The binder covers a patch of a protein tyrosine phosphatase where helices and loops present aromatic and small nonpolar side chains, bordered by polar and charged ones. It begins as a 70-residue minibinder that meets this surface with two helices.

Target sequence: MPPIRVLFVCAKNQWRSPTAAAIYQNDARLTVRSAGLSPQSRCVVSAKLLAWADLVMVMENRHAARLRERFRAEMELPEIVSLDIPDDFPFMDATLIDLLRSAVEIQLDDWLAS

Starting binder sequence: LSPEEFQRLLQARYEAFMEERAARRAASGGGDEEEEEEEEEYQAFLSLMNTLYELYYRYYYNYVAPAAAQ

In silico complex, binder last:
Amino acid sequence: MPPIRVLFVCAKNQWRSPTAAAIYQNDARLTVRSAGLSPQSRCVVSAKLLAWADLVMVMENRHAARLRERFRAEMELPEIVSLDIPDDFPFMDATLIDLLRSAVEIQLDDWLAS
Amino acid sequence: LSPEEFQRLLQARYEAFMEERAARRAASGGGDEEEEEEEEEYQAFLSLMNTLYELYYRYYYNYVAPAAAQ
């Protein structure tokens, strides 16, 4: 089966989404990228990037709402789910990684079951 | 090297990498090919960060954690 194209999204693409992308970088089940909603992000989410994704994993539900509001009229959106990871952690923090692994694996199990 | 010190080293390395890329982007006009190269470099860097994380914590749980449990 081809890898699932997963886009990780948080507000600034600074800590949470880069950490998620890092820990899944070499996972054969996935091809991952990260982006942010803020113009200050390394990579700002765009219609092109959303069209690439099979599944979008946002860090908070409000990020999903912002994505839908910003892009709904422009394109058909991929499935968007929230990992519910608070903005409390620096890059590659061990607790953040444990939370991300737990949340992402639930979402991947849901994706494969559907 | 404590887990806290290790995390700070990874963070510093990431921030330095991001500063270098920001400086390079400001010096160049950007383009589709350049954006793809930057993403490839970013992905390679993230792969390195994850590899270092896994090696450190494999070592930590095998050799350090039993002593730290005291």

Every structure and outcome here is computed, and none has been confirmed by experiment. Each round alters the running best, initially the starting binder, and is compared with it.

## Round 1

Is a variant with arginine 25 to tyrosine, serine 47 to glycine and tyrosine 53 to arginine worth pursuing for binding?

Prediction: No, it binds worse. On the second helix, Gly47 lacks the hydroxyl that hydrogen-bonds to target Asn26. Arg53 keeps target Met92 and Ile97 but loses Ala94, and its charge probably suits this nonpolar patch poorly.

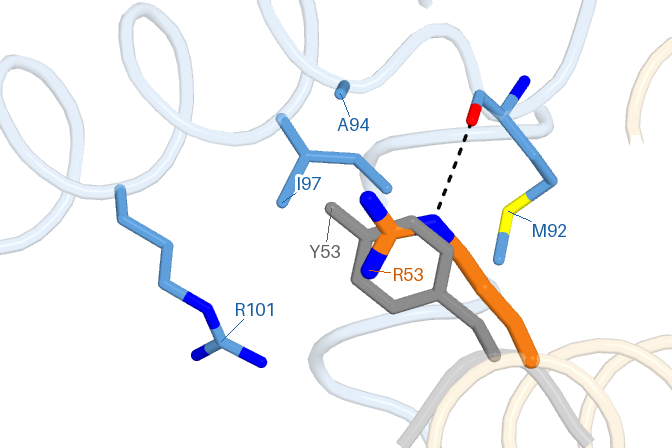
Tyrosine 53 to arginine near target Met92, Ala94 and Ile97, with the old side chain gray, the new orange and target residues blue. Dashes in these pictures mark polar contacts in a single prediction; some don't hold up in repeat predictions, and the text doesn't count them.

## Round 2

Good or bad for binding: aspartate 32 to glutamate, glutamine 43 to arginine and alanine 65 to leucine?

Prediction: Neither, so the running best stands. The longer Glu32 forms a salt bridge with target Lys48, without evident overall benefit. Arg43 rests against target Gln25 as glutamine does, and loop position 65 stays uninvolved.

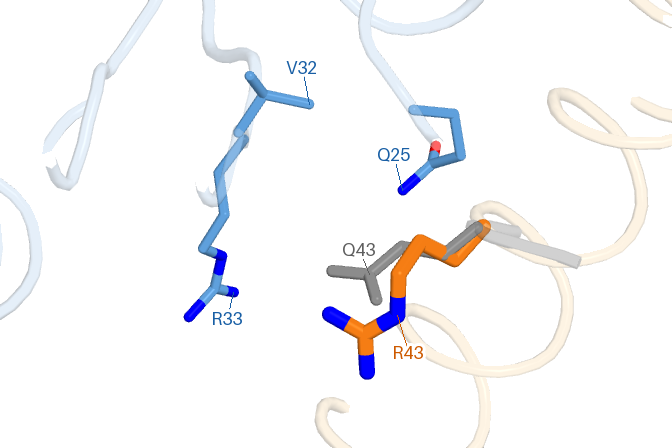
Glutamine 43 to arginine near target Gln25 and Arg33.

## Round 3

How do glutamate 39 to glycine, glutamate 54 to arginine and tyrosine 57 to phenylalanine affect binding?

Prediction: Unfavourably. Gly39 gives up salt bridges to target Arg33 and Arg42, a likely cost. Arg54 loses a faint contact with target Arg101, and Phe57 only grazes target Ala94.

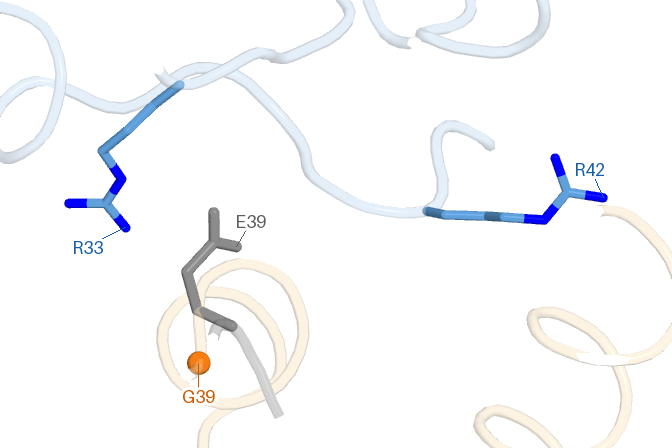
Glutamate 39 to glycine near target Arg33 and Arg42.

## Round 4

With glutamine 11 to phenylalanine, glutamate 15 to arginine and tyrosine 57 to glycine, would the binder hold on more firmly?

Prediction: No, less firmly. On the first helix, Phe11 touches target Trp15 and Phe91 but cannot reproduce glutamine's hydrogen bond to the Phe91 backbone. Arg15 leaves target Trp15, and Gly57 leaves target Ala94.

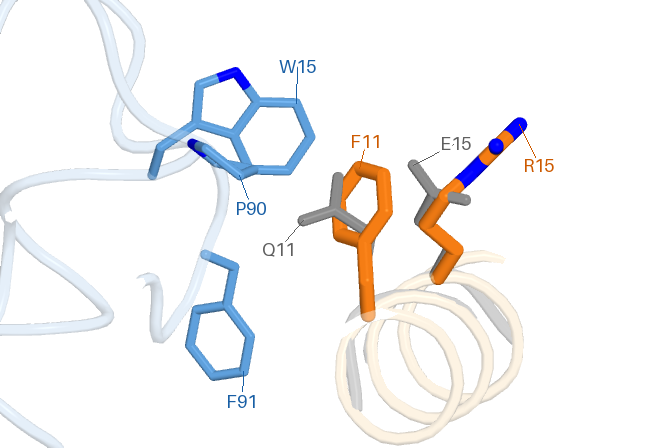
Glutamine 11 to phenylalanine and glutamate 15 to arginine near target Trp15 and Phe91.

## Round 5

Do methionine 18 to leucine, alanine 23 to glutamate and glutamine 43 to serine make a variant worth pursuing?

Prediction: Yes, it binds better and becomes the running best. Leu18 still lies against target Arg42, which gains a hydrogen bond from binder Tyr42 and no longer has binder Arg21's like charge close by. Ser43 merely brushes target Gln25, and Glu23 makes no lasting contact. No single change can be credited.

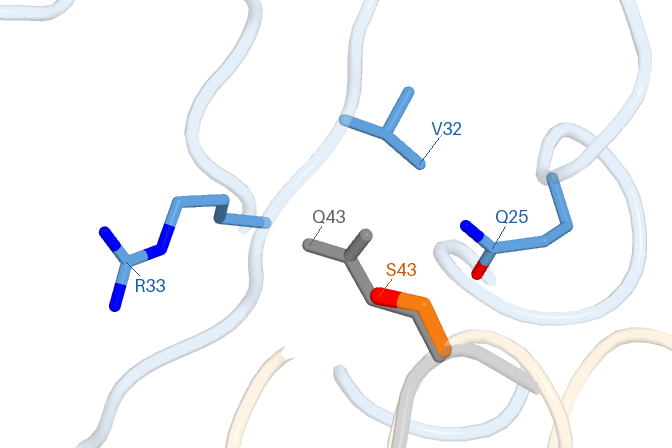
Glutamine 43 to serine near target Gln25 and Arg33.

## Round 6

Are leucine 10 to methionine, serine 28 to glutamate and glutamate 38 to leucine good or bad for binding?

Prediction: Bad. Met10 loses leucine's nonpolar contact with target Met92, and neighbouring binder Gln11 loses its hydrogen bond to target Phe91. Positions 28 and 38 stay off the target, so a loosened first helix is a plausible cause.

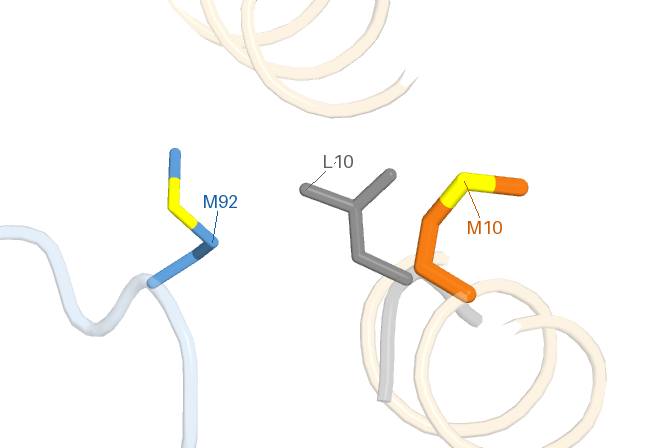
Leucine 10 to methionine near target Met92.

## Round 7

Characterise the effect on binding of glutamate 39 to glycine, leucine 46 to alanine and asparagine 50 to histidine.

Prediction: Strongly unfavourable, and the binder cannot be placed reliably. The changes remove Glu39's salt bridges, trim Leu46 where it meets target Ala21, Ala22 and Phe91, and put a ring where Asn50 meets target Ala22 and Ile23. Their separate costs are unknown.

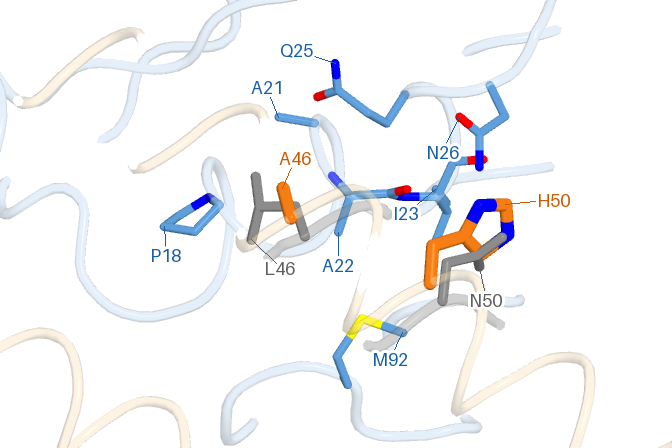
Asparagine 50 to histidine and leucine 46 to alanine near target Ala21, Ala22 and Ile23.

## Round 8

Would glutamine 11 to glutamate, leucine 18 to alanine and asparagine 50 to glutamine give a firmer hold?

Prediction: No, a far weaker one. Glu11 lacks glutamine's hydrogen-bond donor and trades target Trp15 and Phe91 for Pro90. Ala18 appears too short to reach target Arg42, while Gln50 keeps target Ile23 but loses Ala22.

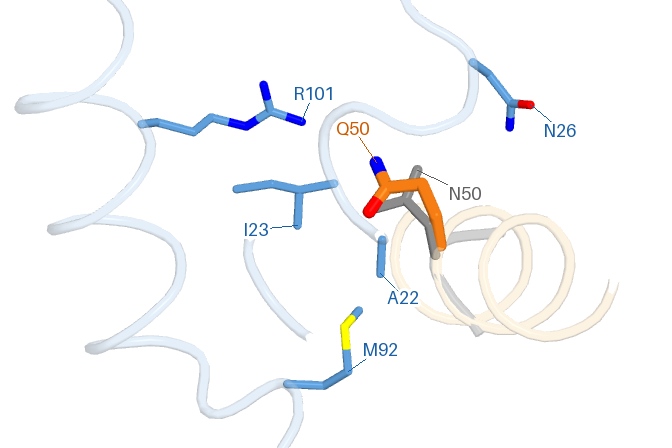
Asparagine 50 to glutamine near target Ala22 and Ile23.

## Round 9

Is it worth pursuing leucine 18 to methionine, arginine 24 to lysine and serine 43 to arginine?

Prediction: No, binding worsens. Met18 still meets target Arg42, Arg43 touches target Gln25 more fully, and position 24 stays clear. However, binder Tyr42 loses its hydrogen bond and binder Ser47 slips from target Gln25, hinting at a small rearrangement.

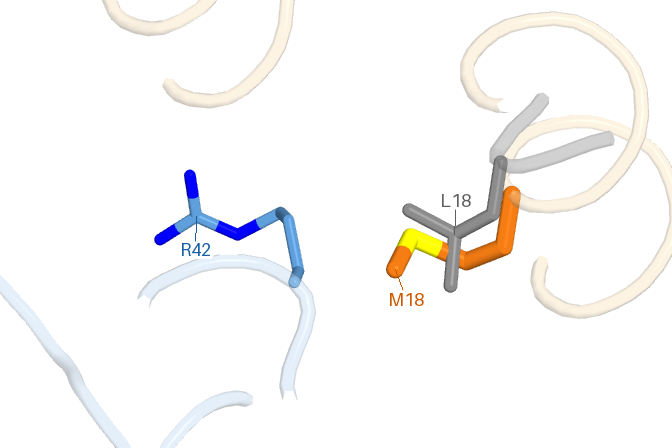
Leucine 18 to methionine near target Arg42.

## Round 10

Good or bad for binding: tyrosine 14 to phenylalanine, leucine 18 to methionine and serine 43 to glutamine?

Prediction: Bad. Phe14 retains the ring's contacts with target Trp15, Pro18 and Phe91. The other changes restore starting residues against target Arg42 and Gln25, and binder Tyr42's hydrogen bond disappears. Undoing part of round 5 may matter, though the missing hydroxyl at 14 could too.

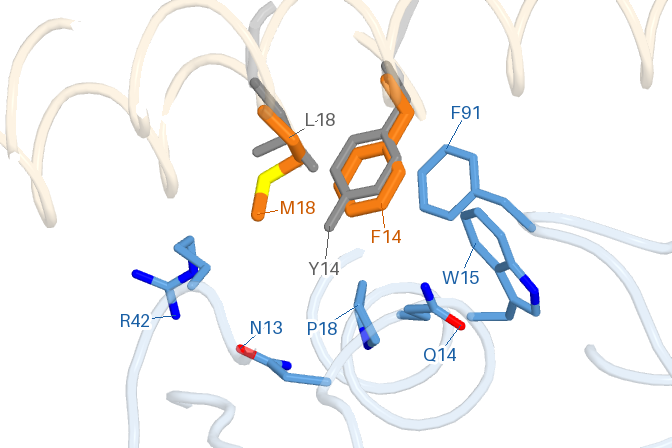
Tyrosine 14 to phenylalanine and leucine 18 to methionine near target Trp15, Pro18, Arg42 and Phe91.

## Round 11

What do glutamine 11 to arginine, glutamate 15 to arginine and glutamate 39 to asparagine do to binding?

Prediction: It suffers greatly. Arg11 and Arg15 only skim the target's Trp15, Pro90 and Phe91 patch, and both hydrogen bonds to the Phe91 backbone vanish. Neutral Asn39 cannot form salt bridges with target Arg33 and Arg42.

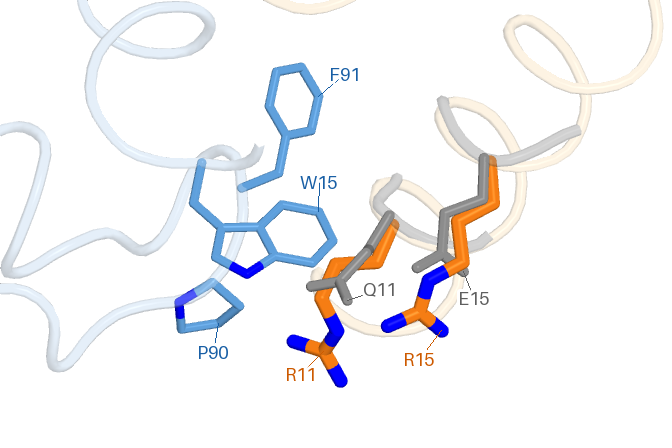
Glutamine 11 to arginine and glutamate 15 to arginine near target Trp15, Pro90 and Phe91.

## Round 12

After leucine 18 to isoleucine, arginine 21 to methionine and leucine 55 to alanine, would the binder grip more firmly?

Prediction: Yes, and this becomes the running best. Ile18 keeps the contact with target Arg42, while positions 21 and 55 have none before or after. Removing a positive charge near that arginine may help, but the contacts do not explain the gain. Binder Tyr42 even loses its hydrogen bond, so that bond appears dispensable.

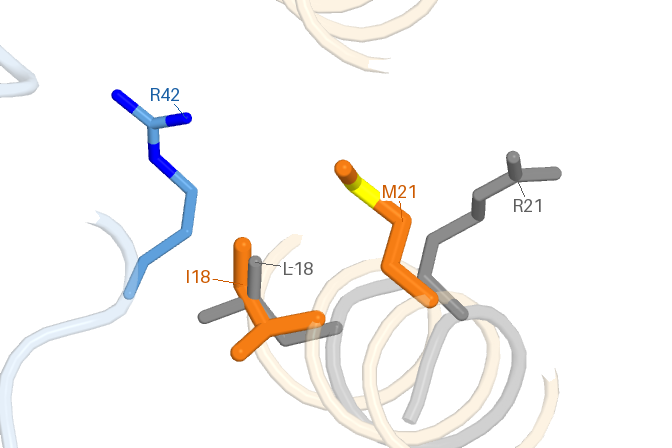
Leucine 18 to isoleucine and arginine 21 to methionine near target Arg42.

## Round 13

Is a variant with glutamate 15 to lysine, serine 43 to valine and leucine 46 to histidine worth pursuing?

Prediction: No, it binds far worse. His46 hydrogen-bonds to target Gln25, which Val43 also touches, but abandons target Phe91. Lys15 leaves target Trp15. New polar contact apparently cannot make up for lost packing against these rings.

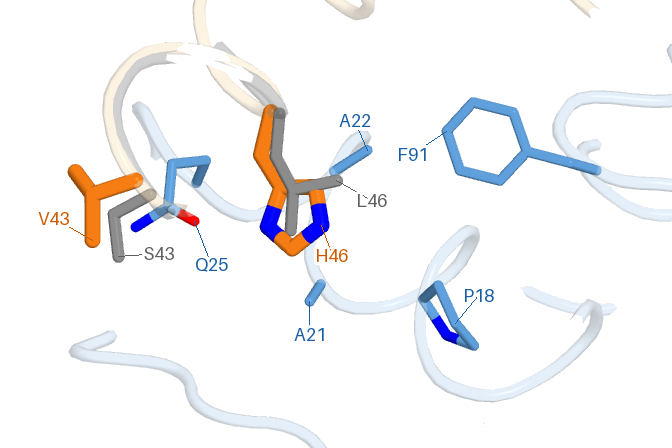
Leucine 46 to histidine and serine 43 to valine near target Ala21, Ala22, Gln25 and Phe91.

## Round 14

Are glutamine 7 to arginine, glutamate 15 to isoleucine and arginine 25 to alanine good or bad for binding?

Prediction: Bad. Arg7 keeps target Pro90 and reaches Asp93 but loses the hydrogen bond to the Phe91 backbone. Ala25 drops the bond that Arg25 now makes to the target's Arg42 backbone. Ile15 still meets target Trp15, so the lost bonds seem likelier causes.

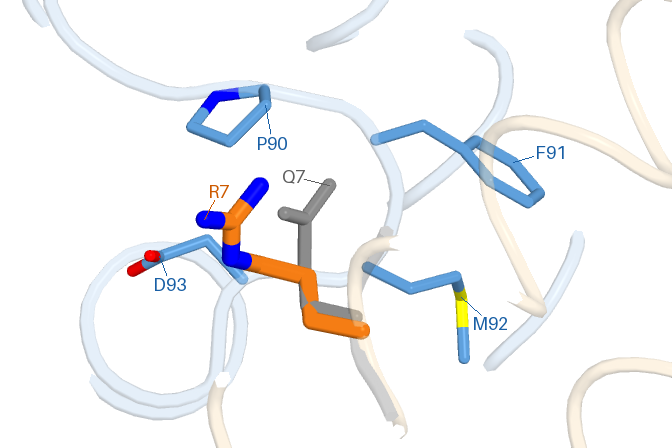
Glutamine 7 to arginine near target Pro90, Phe91 and Asp93.

## Round 15

Characterise the effect on binding of glutamate 15 to proline, arginine 25 to tryptophan and glutamate 35 to isoleucine.

Prediction: Strongly unfavourable. The three positions lose their respective contacts with target Trp15, Arg42 and Lys48. Proline may also distort the first helix, which would fit binder Gln7 releasing target Pro90 and Phe91.

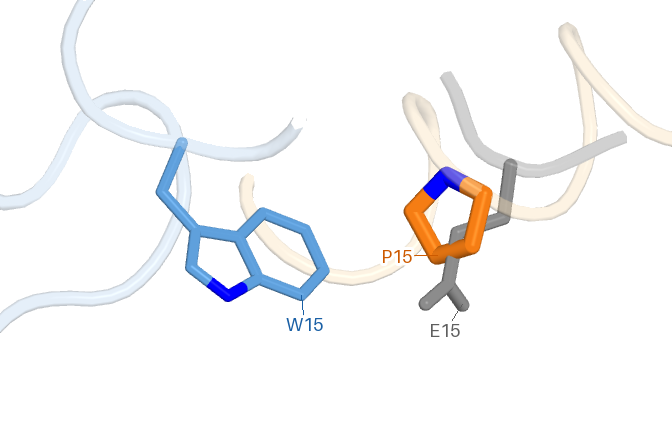
Glutamate 15 to proline near target Trp15.

## Round 16

Would leucine 46 to histidine, serine 47 to asparagine and glutamate 54 to aspartate tighten the binder's hold?

Prediction: No, it weakens greatly, with no dependable placement. Polar histidine again replaces leucine in a nonpolar site. Asn47 adds bulk where serine bonds to target Asn26, and Asp54 shortens a marginal contact partner of target Arg101. The new contacts cannot be judged.

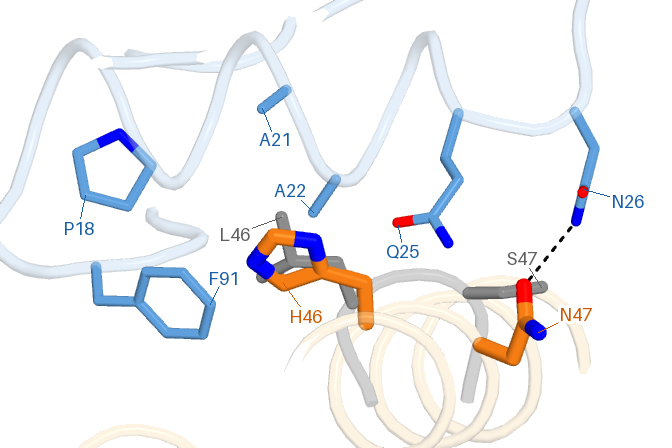
Leucine 46 to histidine and serine 47 to asparagine near target Ala22, Asn26 and Phe91.

## Round 17

Do glutamine 11 to tryptophan, glutamate 35 to leucine and leucine 46 to isoleucine make a variant worth pursuing?

Prediction: No, it binds far worse. Trp11 touches target Trp15 but loses the Phe91 hydrogen bond, while binder Tyr14 and Glu15 lose Trp15. Leu35 drops a faint contact with target Lys48. Ile46 trades target Phe91 for Gln25, suggesting that shape matters alongside hydrophobicity.

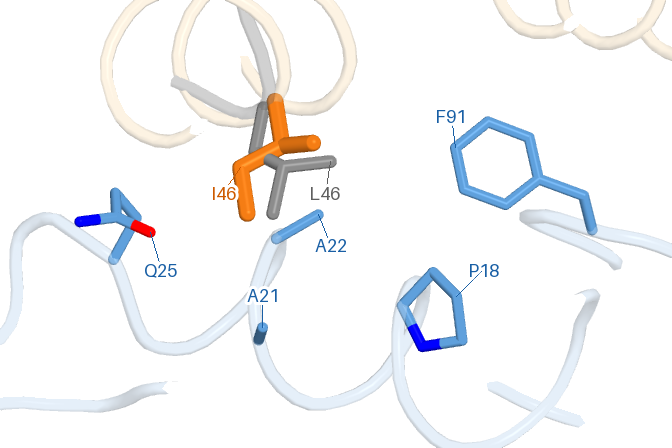
Leucine 46 to isoleucine near target Ala21, Ala22, Gln25 and Phe91.

## Round 18

Good or bad for binding: glutamine 7 to glycine, glutamate 15 to alanine and methionine 49 to leucine?

Prediction: Bad. Leu49 preserves contact with target Phe91, but Gly7 releases target Pro90 and Phe91, and binder positions 11, 14 and 15 all lose target Trp15. A new salt bridge from binder Glu54 to target Arg101 apparently cannot compensate.

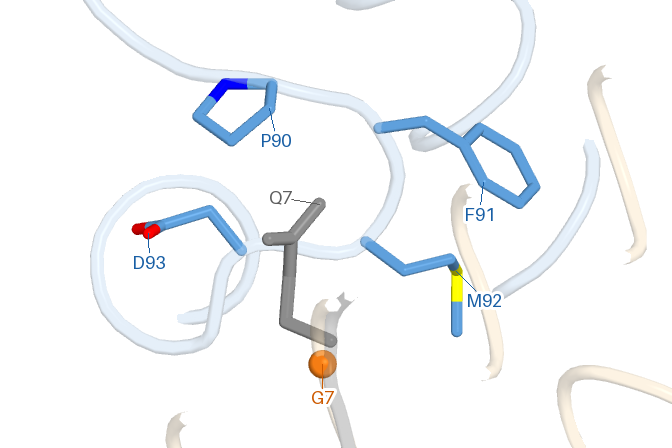
Glutamine 7 to glycine near target Pro90 and Phe91.

## What the target wants

The best design comes from round 12, carrying Ile18, Met21, Glu23, Ser43 and Ala55. It is predicted to bind far better than the start, with a confidently modelled interface.

Final binder sequence: LSPEEFQRLLQARYEAFIEEMAERRAASGGGDEEEEEEEEEYSAFLSLMNTLYEAYYRYYYNYVAPAAAQ

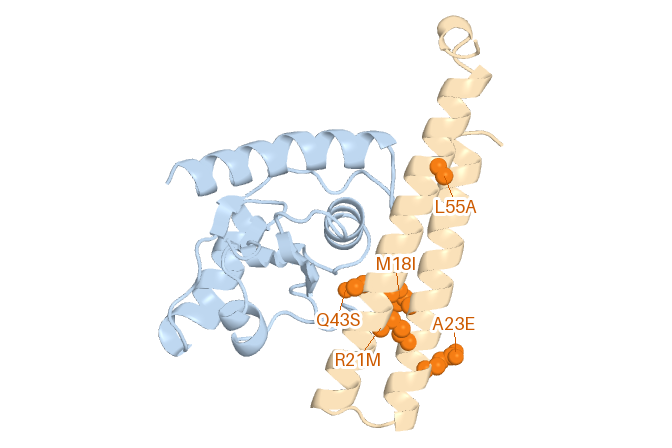
The final complex, with the target pale blue, the binder pale orange and side chains that differ from the start as orange spheres.

Because changes come in groups, preferences at single positions are inferences. On the first helix, the predictions favor glutamines at 7 and 11 that hydrogen-bond to the target's Phe91 backbone, leucine at 10 against target Met92, and Tyr14 and Glu15 against target Trp15. Beside target Arg42, they favor a branched nonpolar residue at 18, perhaps a neutral one at 21, and Arg25 bonding to the backbone.

On the second helix, they favor an acid at 39 for target Arg33 and Arg42, a small residue at 43, and leucine at 46 spanning target Ala21, Ala22 and Phe91. Compact polar Ser47 and Asn50 suit target Asn26 and Ala22, while Met49 and Tyr53 cover the target's nonpolar Phe91, Met92 and Ile97.

The predictions weigh against removing the charge at 39, replacing Leu46 or either glutamine, and placing proline or a positive charge at 15. An added salt bridge or hydrogen bond at the rim does not appear to repay lost contact with target Trp15 and Phe91.